The target was the phosphate import ATP-binding protein PstB 3: MELRKHVGMVFQKPNPFPMSIYENIAYGPRIHGVTNKKVLDQIVEGSLKAVALWDEVKDRLNKSALALSGGQQQRLCIARTIAIEPEVILMDEPTSALDPISTLKIEELMDTLRENYTVIIVTHNMQQAARISDYTAFFFNGEIIEF

The starting design was a 72-residue minibinder: RNRPMNYSNADELVEAFDRGEFRRLPEGFVAILTINPADVDDDDEDSPEFLALRAEAIDAMDRIAERILAAR

Structure prediction before any mutation:
């Protein structure tokens, strides 16, 4: 068993699959051999709770993920990622397409995710970097800026 | 909290990581790879300069992730 599959990726634009909320999260576990419905139900519930989305969607798990708001879709994408229990999560501008309220929810989620995952984020939002990071690296063209 | 560190390309950051300049946390951590705002014209994400720096940050992110997994 190779450990390379323990990397999750979250993209700037929420990219839920054109499937139900349930199926979005169950997809990865099924590919990795989880076939028991009861175990899949537990993974889906646990993943949605981990991103604070369970109470918002628990009565509509069989409905299309595409009907969710952009902020809900991004949290769903994170739940889909953690459903396979990765060791590292890569995020590419995870909040740049979101409204301020949804951005705050994702930032709060980072505090809980860091307890179990290494999270590496690319962003040009320097105030966000200052709020949530343990390490900050600046890339520049020709000049050094210190903050 | 961390001191900000400045790099002009992914090779420099990855070399710094390999030298142990980042503290290794056995638990998870959050690392932010950000773009120097002096080289970004407002929110112009289409400029060649912004896209080049973004590509370096993404390359560094991928290479650091591989190193973290290989250390297991």
């Amino acid at each position: 068993m190779e450990l390379r599959k323990h990397v999750g990726m979250v993209f700037q634009k929420p990219n839920p699959f054109p499937m139900s909320i349930y199926e979005n999260i169950a997809y990865g576990p099924r590919i990795h051999g989880v076939t028991n419905k009861k175990v899949l139900d537990q993974i889906v519930e646990g993943s949605l709770k981990a991103v604070a989305l369970w109470d918002e969607v628990k009565d509509r798990l069989n409905k299309s993920a595409l009907a969710l708001s952009g902020g809900q879709q991004q949290r769903l994408c994170i739940a889909r990622t953690i459903a396979i229990e990765p060791e590292v999560i890569l995020m590419d501008e995870p909040t740049s397409a979101l409204d301020p309220i949804s951005t705050l929810k994702i930032e709060e989620l980072m505090d809980t995710l860091r307890e179990n995952y290494t999270v590496i984020i690319v962003t040009h939002n320097m105030q966000q970097a200052a709020r949530i990071s343990d390490y900050t690296a600046f890339f520049f063209n020709g000049e050094i800026i210190e903050f | 909290r961390n001191r900000p560190m400045n790099y002009s390309n992914a090779d420099e950051l990855v070399e710094a990581f390999d030298r142990g300049e980042f503290r290794r946390l056995p638990e998870g951590f959050v690392a932010i790879l950000t773009i120097n705002p002096a080289d970004v014209d407002d929110d112009d994400e289409d400029s060649p300069e912004f896209l080049a720096l973004r590509a370096e940050a993404i390359d560094a992110m991928d290479r650091i992730a591989e190193r973290i997994l290989a250390a297991r």

The site was built around two β-strands of the target, one including V119 to T123 and the other Y135 to F140. The binder's second strand, residues 29 to 34, hydrogen-bonded to both, while its first strand also paired with the latter. Its third helix covered a hydrophobic surface that included target L90, I120, V122 and F139.

Every structure and outcome described here was computed rather than measured. Each mutant was compared with its parent, the best design up to that point.

## Mutant 1: F29→G

The predicted grip of the F29→G mutant on the target tightened greatly. In the binder's second strand, F29 had rested against target T118, D134 and Y135 and made a backbone hydrogen bond with V119. Glycine kept that bond and added backbone bonds with target R114 and Y117, while binder R24 and L25 gained bonds to target Y135 and T118, respectively. Removing the side chain probably let the main chains approach more closely. This mutant became the parent.

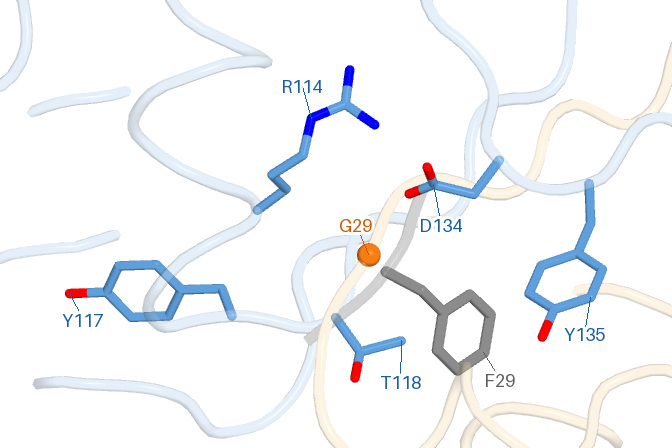
F29→G, with the old side chain in gray, the new residue in orange, and target R114, Y117, T118, D134 and Y135 in blue. Each close-up shows one of several predicted models, with close polar atoms joined by dashes; the text counts only contacts that most of the models share.

## Mutant 2: E45→I

E45→I was predicted to lower affinity. Neither residue at this binder loop position touched the target consistently, but binder I35 lost its backbone hydrogen bond with target T123. A hydrophobic, β-branched residue may have disturbed the acidic loop, although the contacts did not establish a cause. The parent was retained.

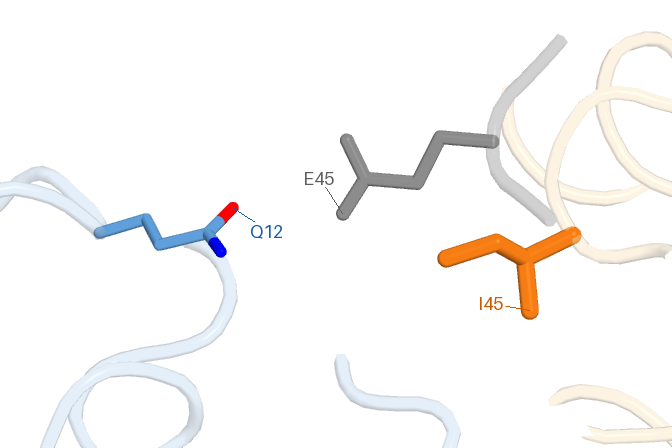
E45→I, shown with target Q12.

## Mutant 3: N36→Q

Once N36→Q was introduced, the modelled interaction remained about as strong. In the loop after the binder's second strand, glutamine kept the asparagine's contact with target M126 and its backbone bond with F139, but left F140. Binder N6 gained a contact with target I144. The longer amide offered no evident advantage and was not adopted.

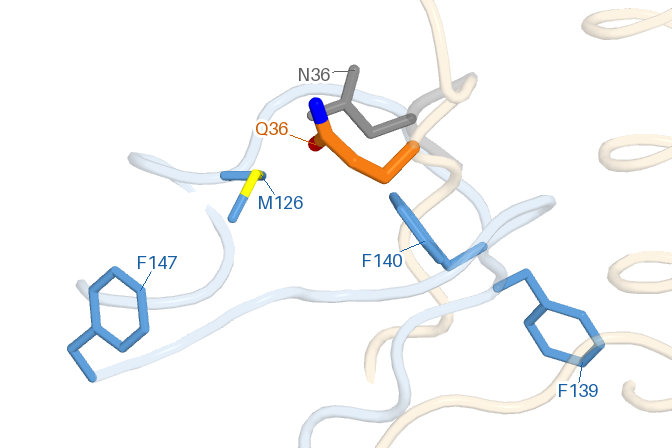
N36→Q, shown with target M126, F139 and F140.

## Mutant 4: N6→S

The prediction for N6→S placed it level with the parent. N6, in the binder's first strand, had only grazed target F138 and F140, whereas serine settled against F140. Exchanging one small polar side chain for another apparently mattered little here, and N6 was kept.

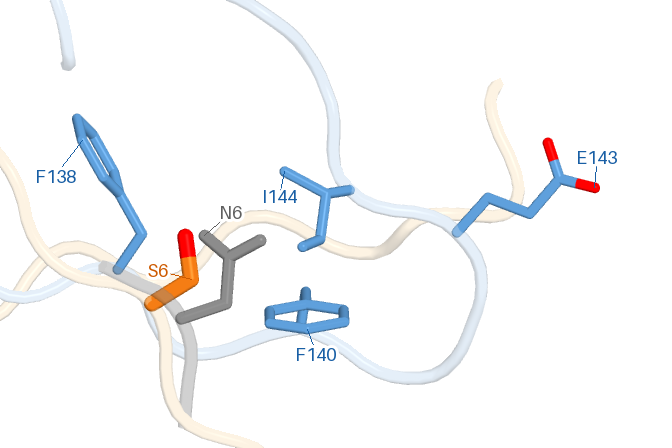
N6→S, shown with target F138 and F140.

## Mutant 5: Y7→F

The Y7→F mutant was predicted to hold the target more tightly. Both rings, carried on the binder's first strand, lay against target A137 and F139, with the same backbone bonds to F138 and F140. Binder M5 gained contact with target Y135, and binder L13 lost contact with A137. The tyrosine hydroxyl had made no hydrogen bond to the target, so removing it plausibly suited this nonpolar patch. The mutant became the new parent.

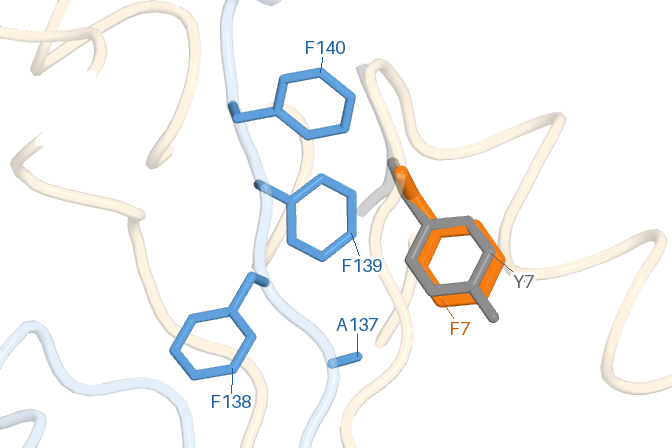
Y7→F, shown with target A137, F138, F139 and F140.

## Mutant 6: N36→D

N36→D was classed as affinity-preserving in the prediction. Aspartate kept the binder loop's backbone bond with target F139 but gave up contacts with F138 and F140. Elsewhere, binder N2 gained a hydrogen bond to the backbone of target D134. The main chain seemed to matter more than the side chain at position 36, and the parent stayed unchanged.

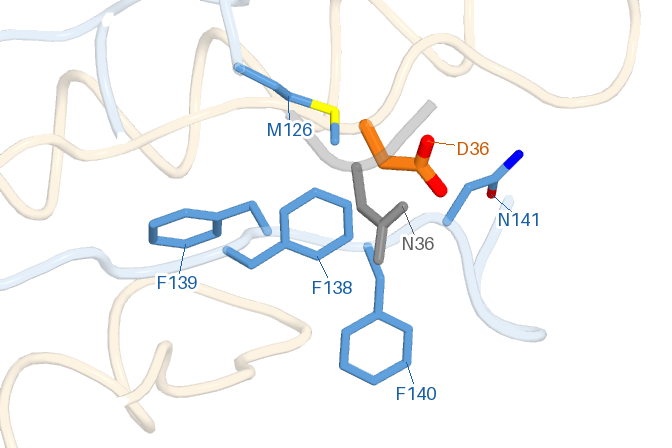
N36→D, shown with target F138, F139 and F140.

## Mutant 7: F50→L

With F50→L in place, the predicted interaction weakened. F50, in the binder's third helix, had leaned on target H124, but leucine found no lasting partner. Binder E45 also lost a hydrogen bond to H124, although binder L53 gained contact with target N141. The larger aromatic ring was probably needed to reach the histidine and support the surrounding contacts. F50 was kept.

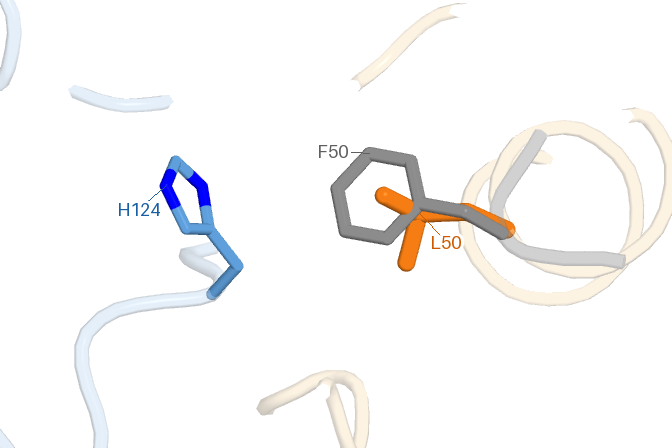
F50→L, shown with target H124.

## Mutant 8: F22→Y

The computed ranking put F22→Y below the parent. This binder loop residue still touched target Y135, but binder M5 lost its contact with that tyrosine and binder R24 lost its backbone bond to it. Binder L13 regained target A137. The added hydroxyl may have upset a close fit around Y135, and the mutation was discarded.

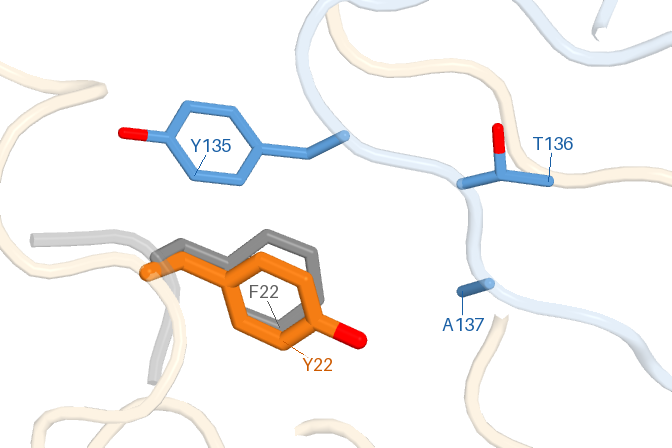
F22→Y, shown with target Y135, T136 and A137.

## Mutant 9: L13→M

The modelled grip of the L13→M mutant neither tightened nor loosened appreciably. From the binder's first helix, leucine had touched target F139, and methionine reached A137 as well. Binder N2 gained target D134, while binder L33 lost target I120. Either hydrophobic side chain appeared to serve, so L13 remained.

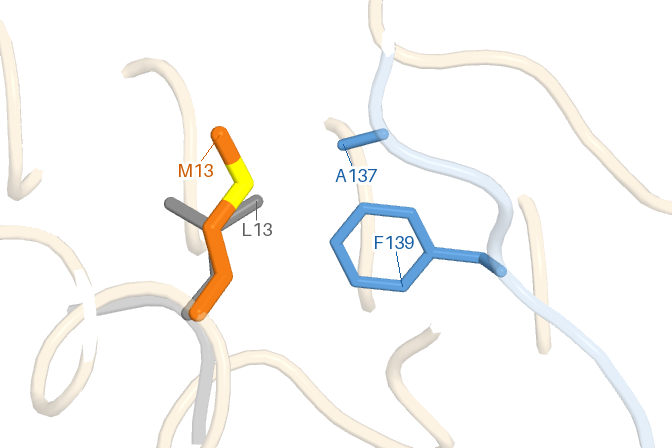
L13→M, shown with target A137 and F139.

## Mutant 10: N36→Q

N36→Q, now made in the parent carrying F7, was again predicted to preserve affinity. Glutamine exchanged contacts with target F138 and F140 for one with M126, and the backbone bond with F139 persisted. This reinforced the inference that the loop position tolerated different polar side chains. N36 was retained.

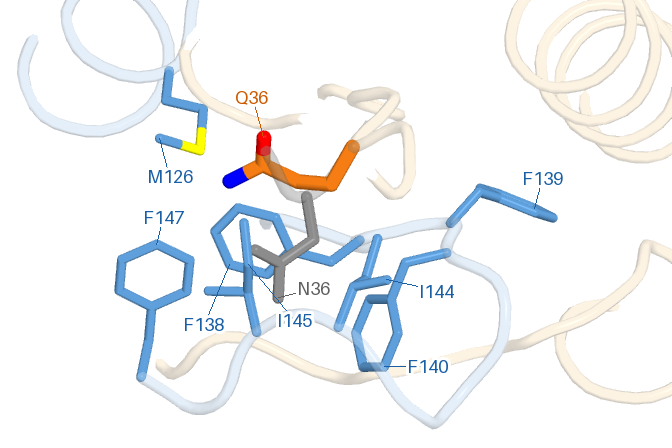
N36→Q, shown with target M126, F138, F139 and F140.

## Mutant 11: T34→Q

After T34→Q was introduced, the predicted interaction was essentially unaltered. In the binder's second strand, glutamine kept the contact with target F138 and the backbone bonds with A137 and F139. It reached M126 but lost the threonine's hydrogen bond to the backbone of T123. Binder I32 and I35 gained target Q128 and V122, respectively, while binder M5 lost target Y135. Gains and losses seemed to cancel, and the parent was kept.

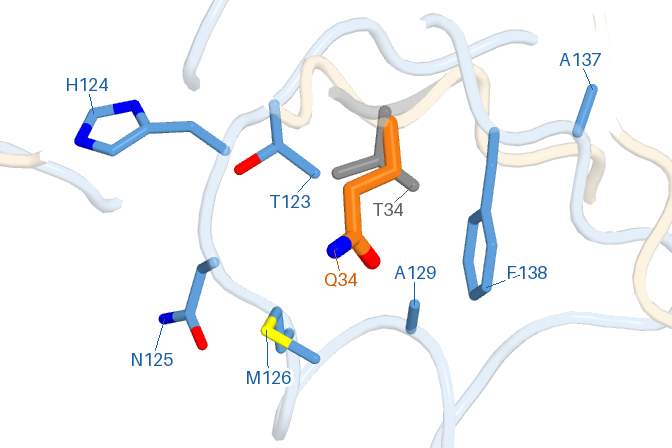
T34→Q, shown with target T123, M126, A137 and F138.

## Mutant 12: E56→L

E56→L fell below the parent in predicted binding. Both residues touched target F139 from the binder's third helix. Binder L53 and A60 gained contacts with target N141 and F139, respectively, but binder L33 lost target V122. Leucine might seem the natural partner for an aromatic ring, and these shifts did not clearly explain its poorer result. E56 stayed.

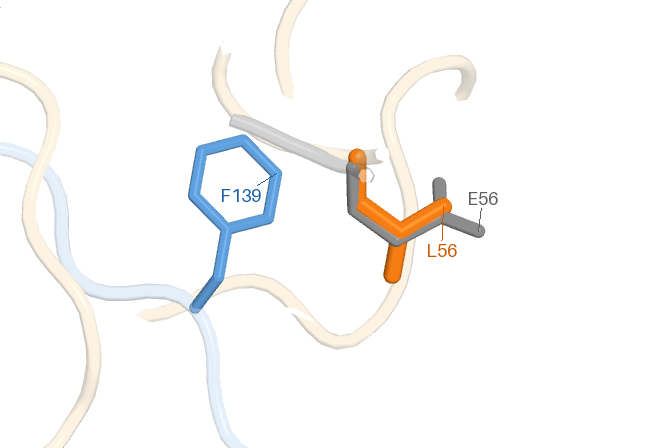
E56→L, shown with target F139.

## Mutant 13: L13→K

The predicted hold of the L13→K mutant on the target loosened severely. Leucine had rested against target F139, but the mutant could not be placed on the target with confidence, so its contacts were unknown. Since methionine had been tolerated, the likely cause was a charge entering a hydrophobic cluster. The mutation was rejected.

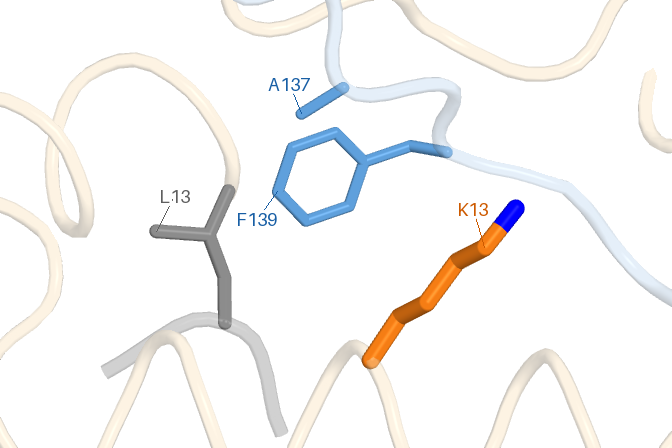
L13→K, laid onto the parent's pose and shown with target A137 and F139.

## Mutant 14: E45→R

E45→R was predicted to leave affinity about the same. In this parent, the loop glutamate touched target H124 and hydrogen-bonded to it, and arginine did both too. Together with the earlier isoleucine result, this suggested that a long polar side chain mattered more than the sign of its charge. E45 was retained.

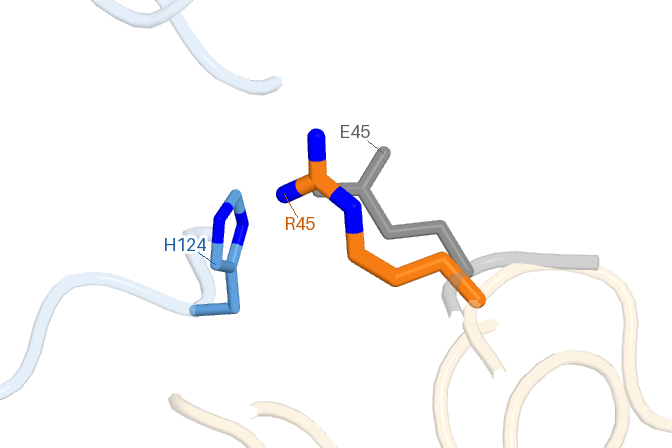
E45→R, shown with target H124.

## Mutant 15: G29→I

Once G29→I was introduced, the modelled interaction weakened sharply. Isoleucine touched target M110, R114, V119, I121 and S133, but glycine's backbone bonds with R114, Y117 and V119 were replaced by bonds with D134 and Y135. Binder L25 lost its hold on target T118 and Y135, although a few contacts formed elsewhere. The new partners resembled those of binder V30 in the starting design, suggesting that the strand had slipped to accommodate the side chain. Like phenylalanine, isoleucine seemed too bulky here, and G29 was kept.

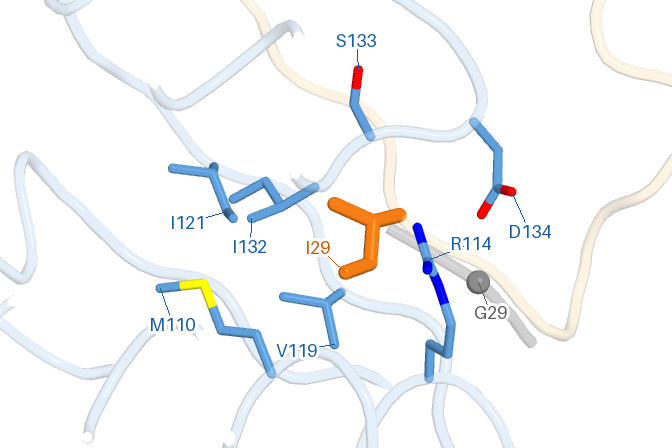
G29→I, shown with target M110, R114, V119, I121, S133 and D134.

## Mutant 16: F22→V

The prediction placed F22→V far below the parent. Valine still touched target Y135, and binder A60 and L69 gained contacts with target F139 and L3, respectively, so the contacts alone did not account for the drop. With tyrosine also disfavored, this loop position may have required the particular size and nonpolar character of phenylalanine. The parent was unchanged.

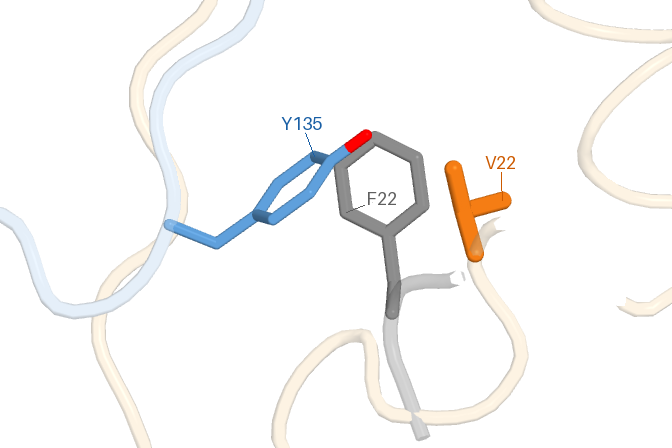
F22→V, shown with target Y135.

## Mutant 17: I32→T

The predicted grip of the I32→T mutant tightened. In the binder's second strand, threonine preserved the isoleucine's contacts with target I121, A129, I132 and S133 and its backbone bonds with Y135 and A137, while adding a hydrogen bond to S133. Binder V30 gained target I132, and binder T34 and I35 gained H124, though T34 lost its bond to target T123. Threonine probably suited the pocket because it kept a β-branched shape while offering the serine a polar partner. This mutation was carried forward.

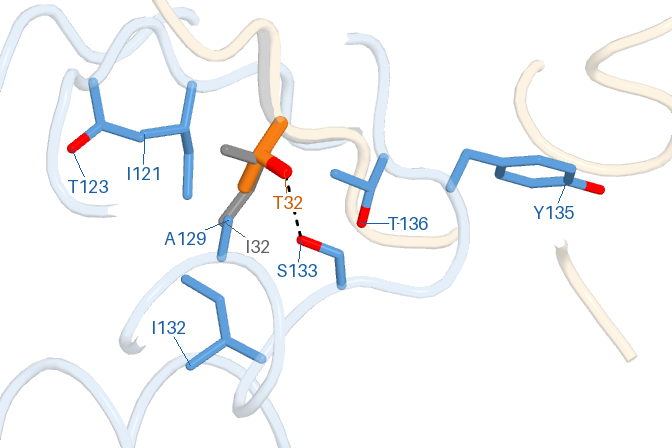
I32→T, shown with target I121, A129, I132, S133 and Y135.

## What the target asks of a binder

The best design combined F29→G, Y7→F and I32→T. It was predicted to bind far better than the starting design, with a confidently modelled interface.

Its sequence was: RNRPMNFSNADELVEAFDRGEFRRLPEGGVATLTINPADVDDDDEDSPEFLALRAEAIDAMDRIAERILAAR

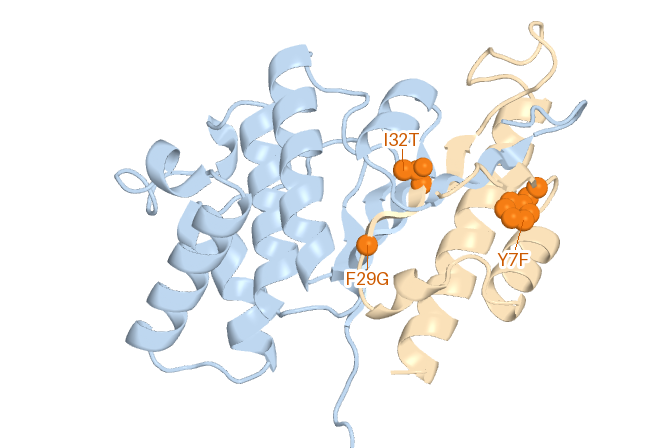
The final complex, with the target in pale blue, the binder in pale orange, and side chains that differ from the start as orange spheres.

The predictions favored an interface founded on backbone pairing, with binder residues 29 to 35 bonded to both target strands and residues 5 and 7 bonded along the stretch from T136 to F140. Position 29 did best as glycine, and position 32 as threonine, within hydrogen-bonding reach of target S133.

Around these strands, the predictions favored phenylalanine at binder position 7 and leucine or methionine at 13 against target F139, phenylalanine at 22 against Y135, and phenylalanine at 50 with a long polar residue at 45 against H124. The third helix supplied hydrophobic cover for target L90, I120 and V122, and its R54 formed a salt bridge with D92, although those contacts were not probed directly. Binder positions 6, 34 and 36 accepted the polar alternatives tried.

The changes to avoid, according to the predictions, were above all bulk at 29, lysine at 13 and valine at 22. Tyrosine at 7 or 22, leucine at 50, and hydrophobic replacements for the glutamates at 45 and 56 were also disfavored.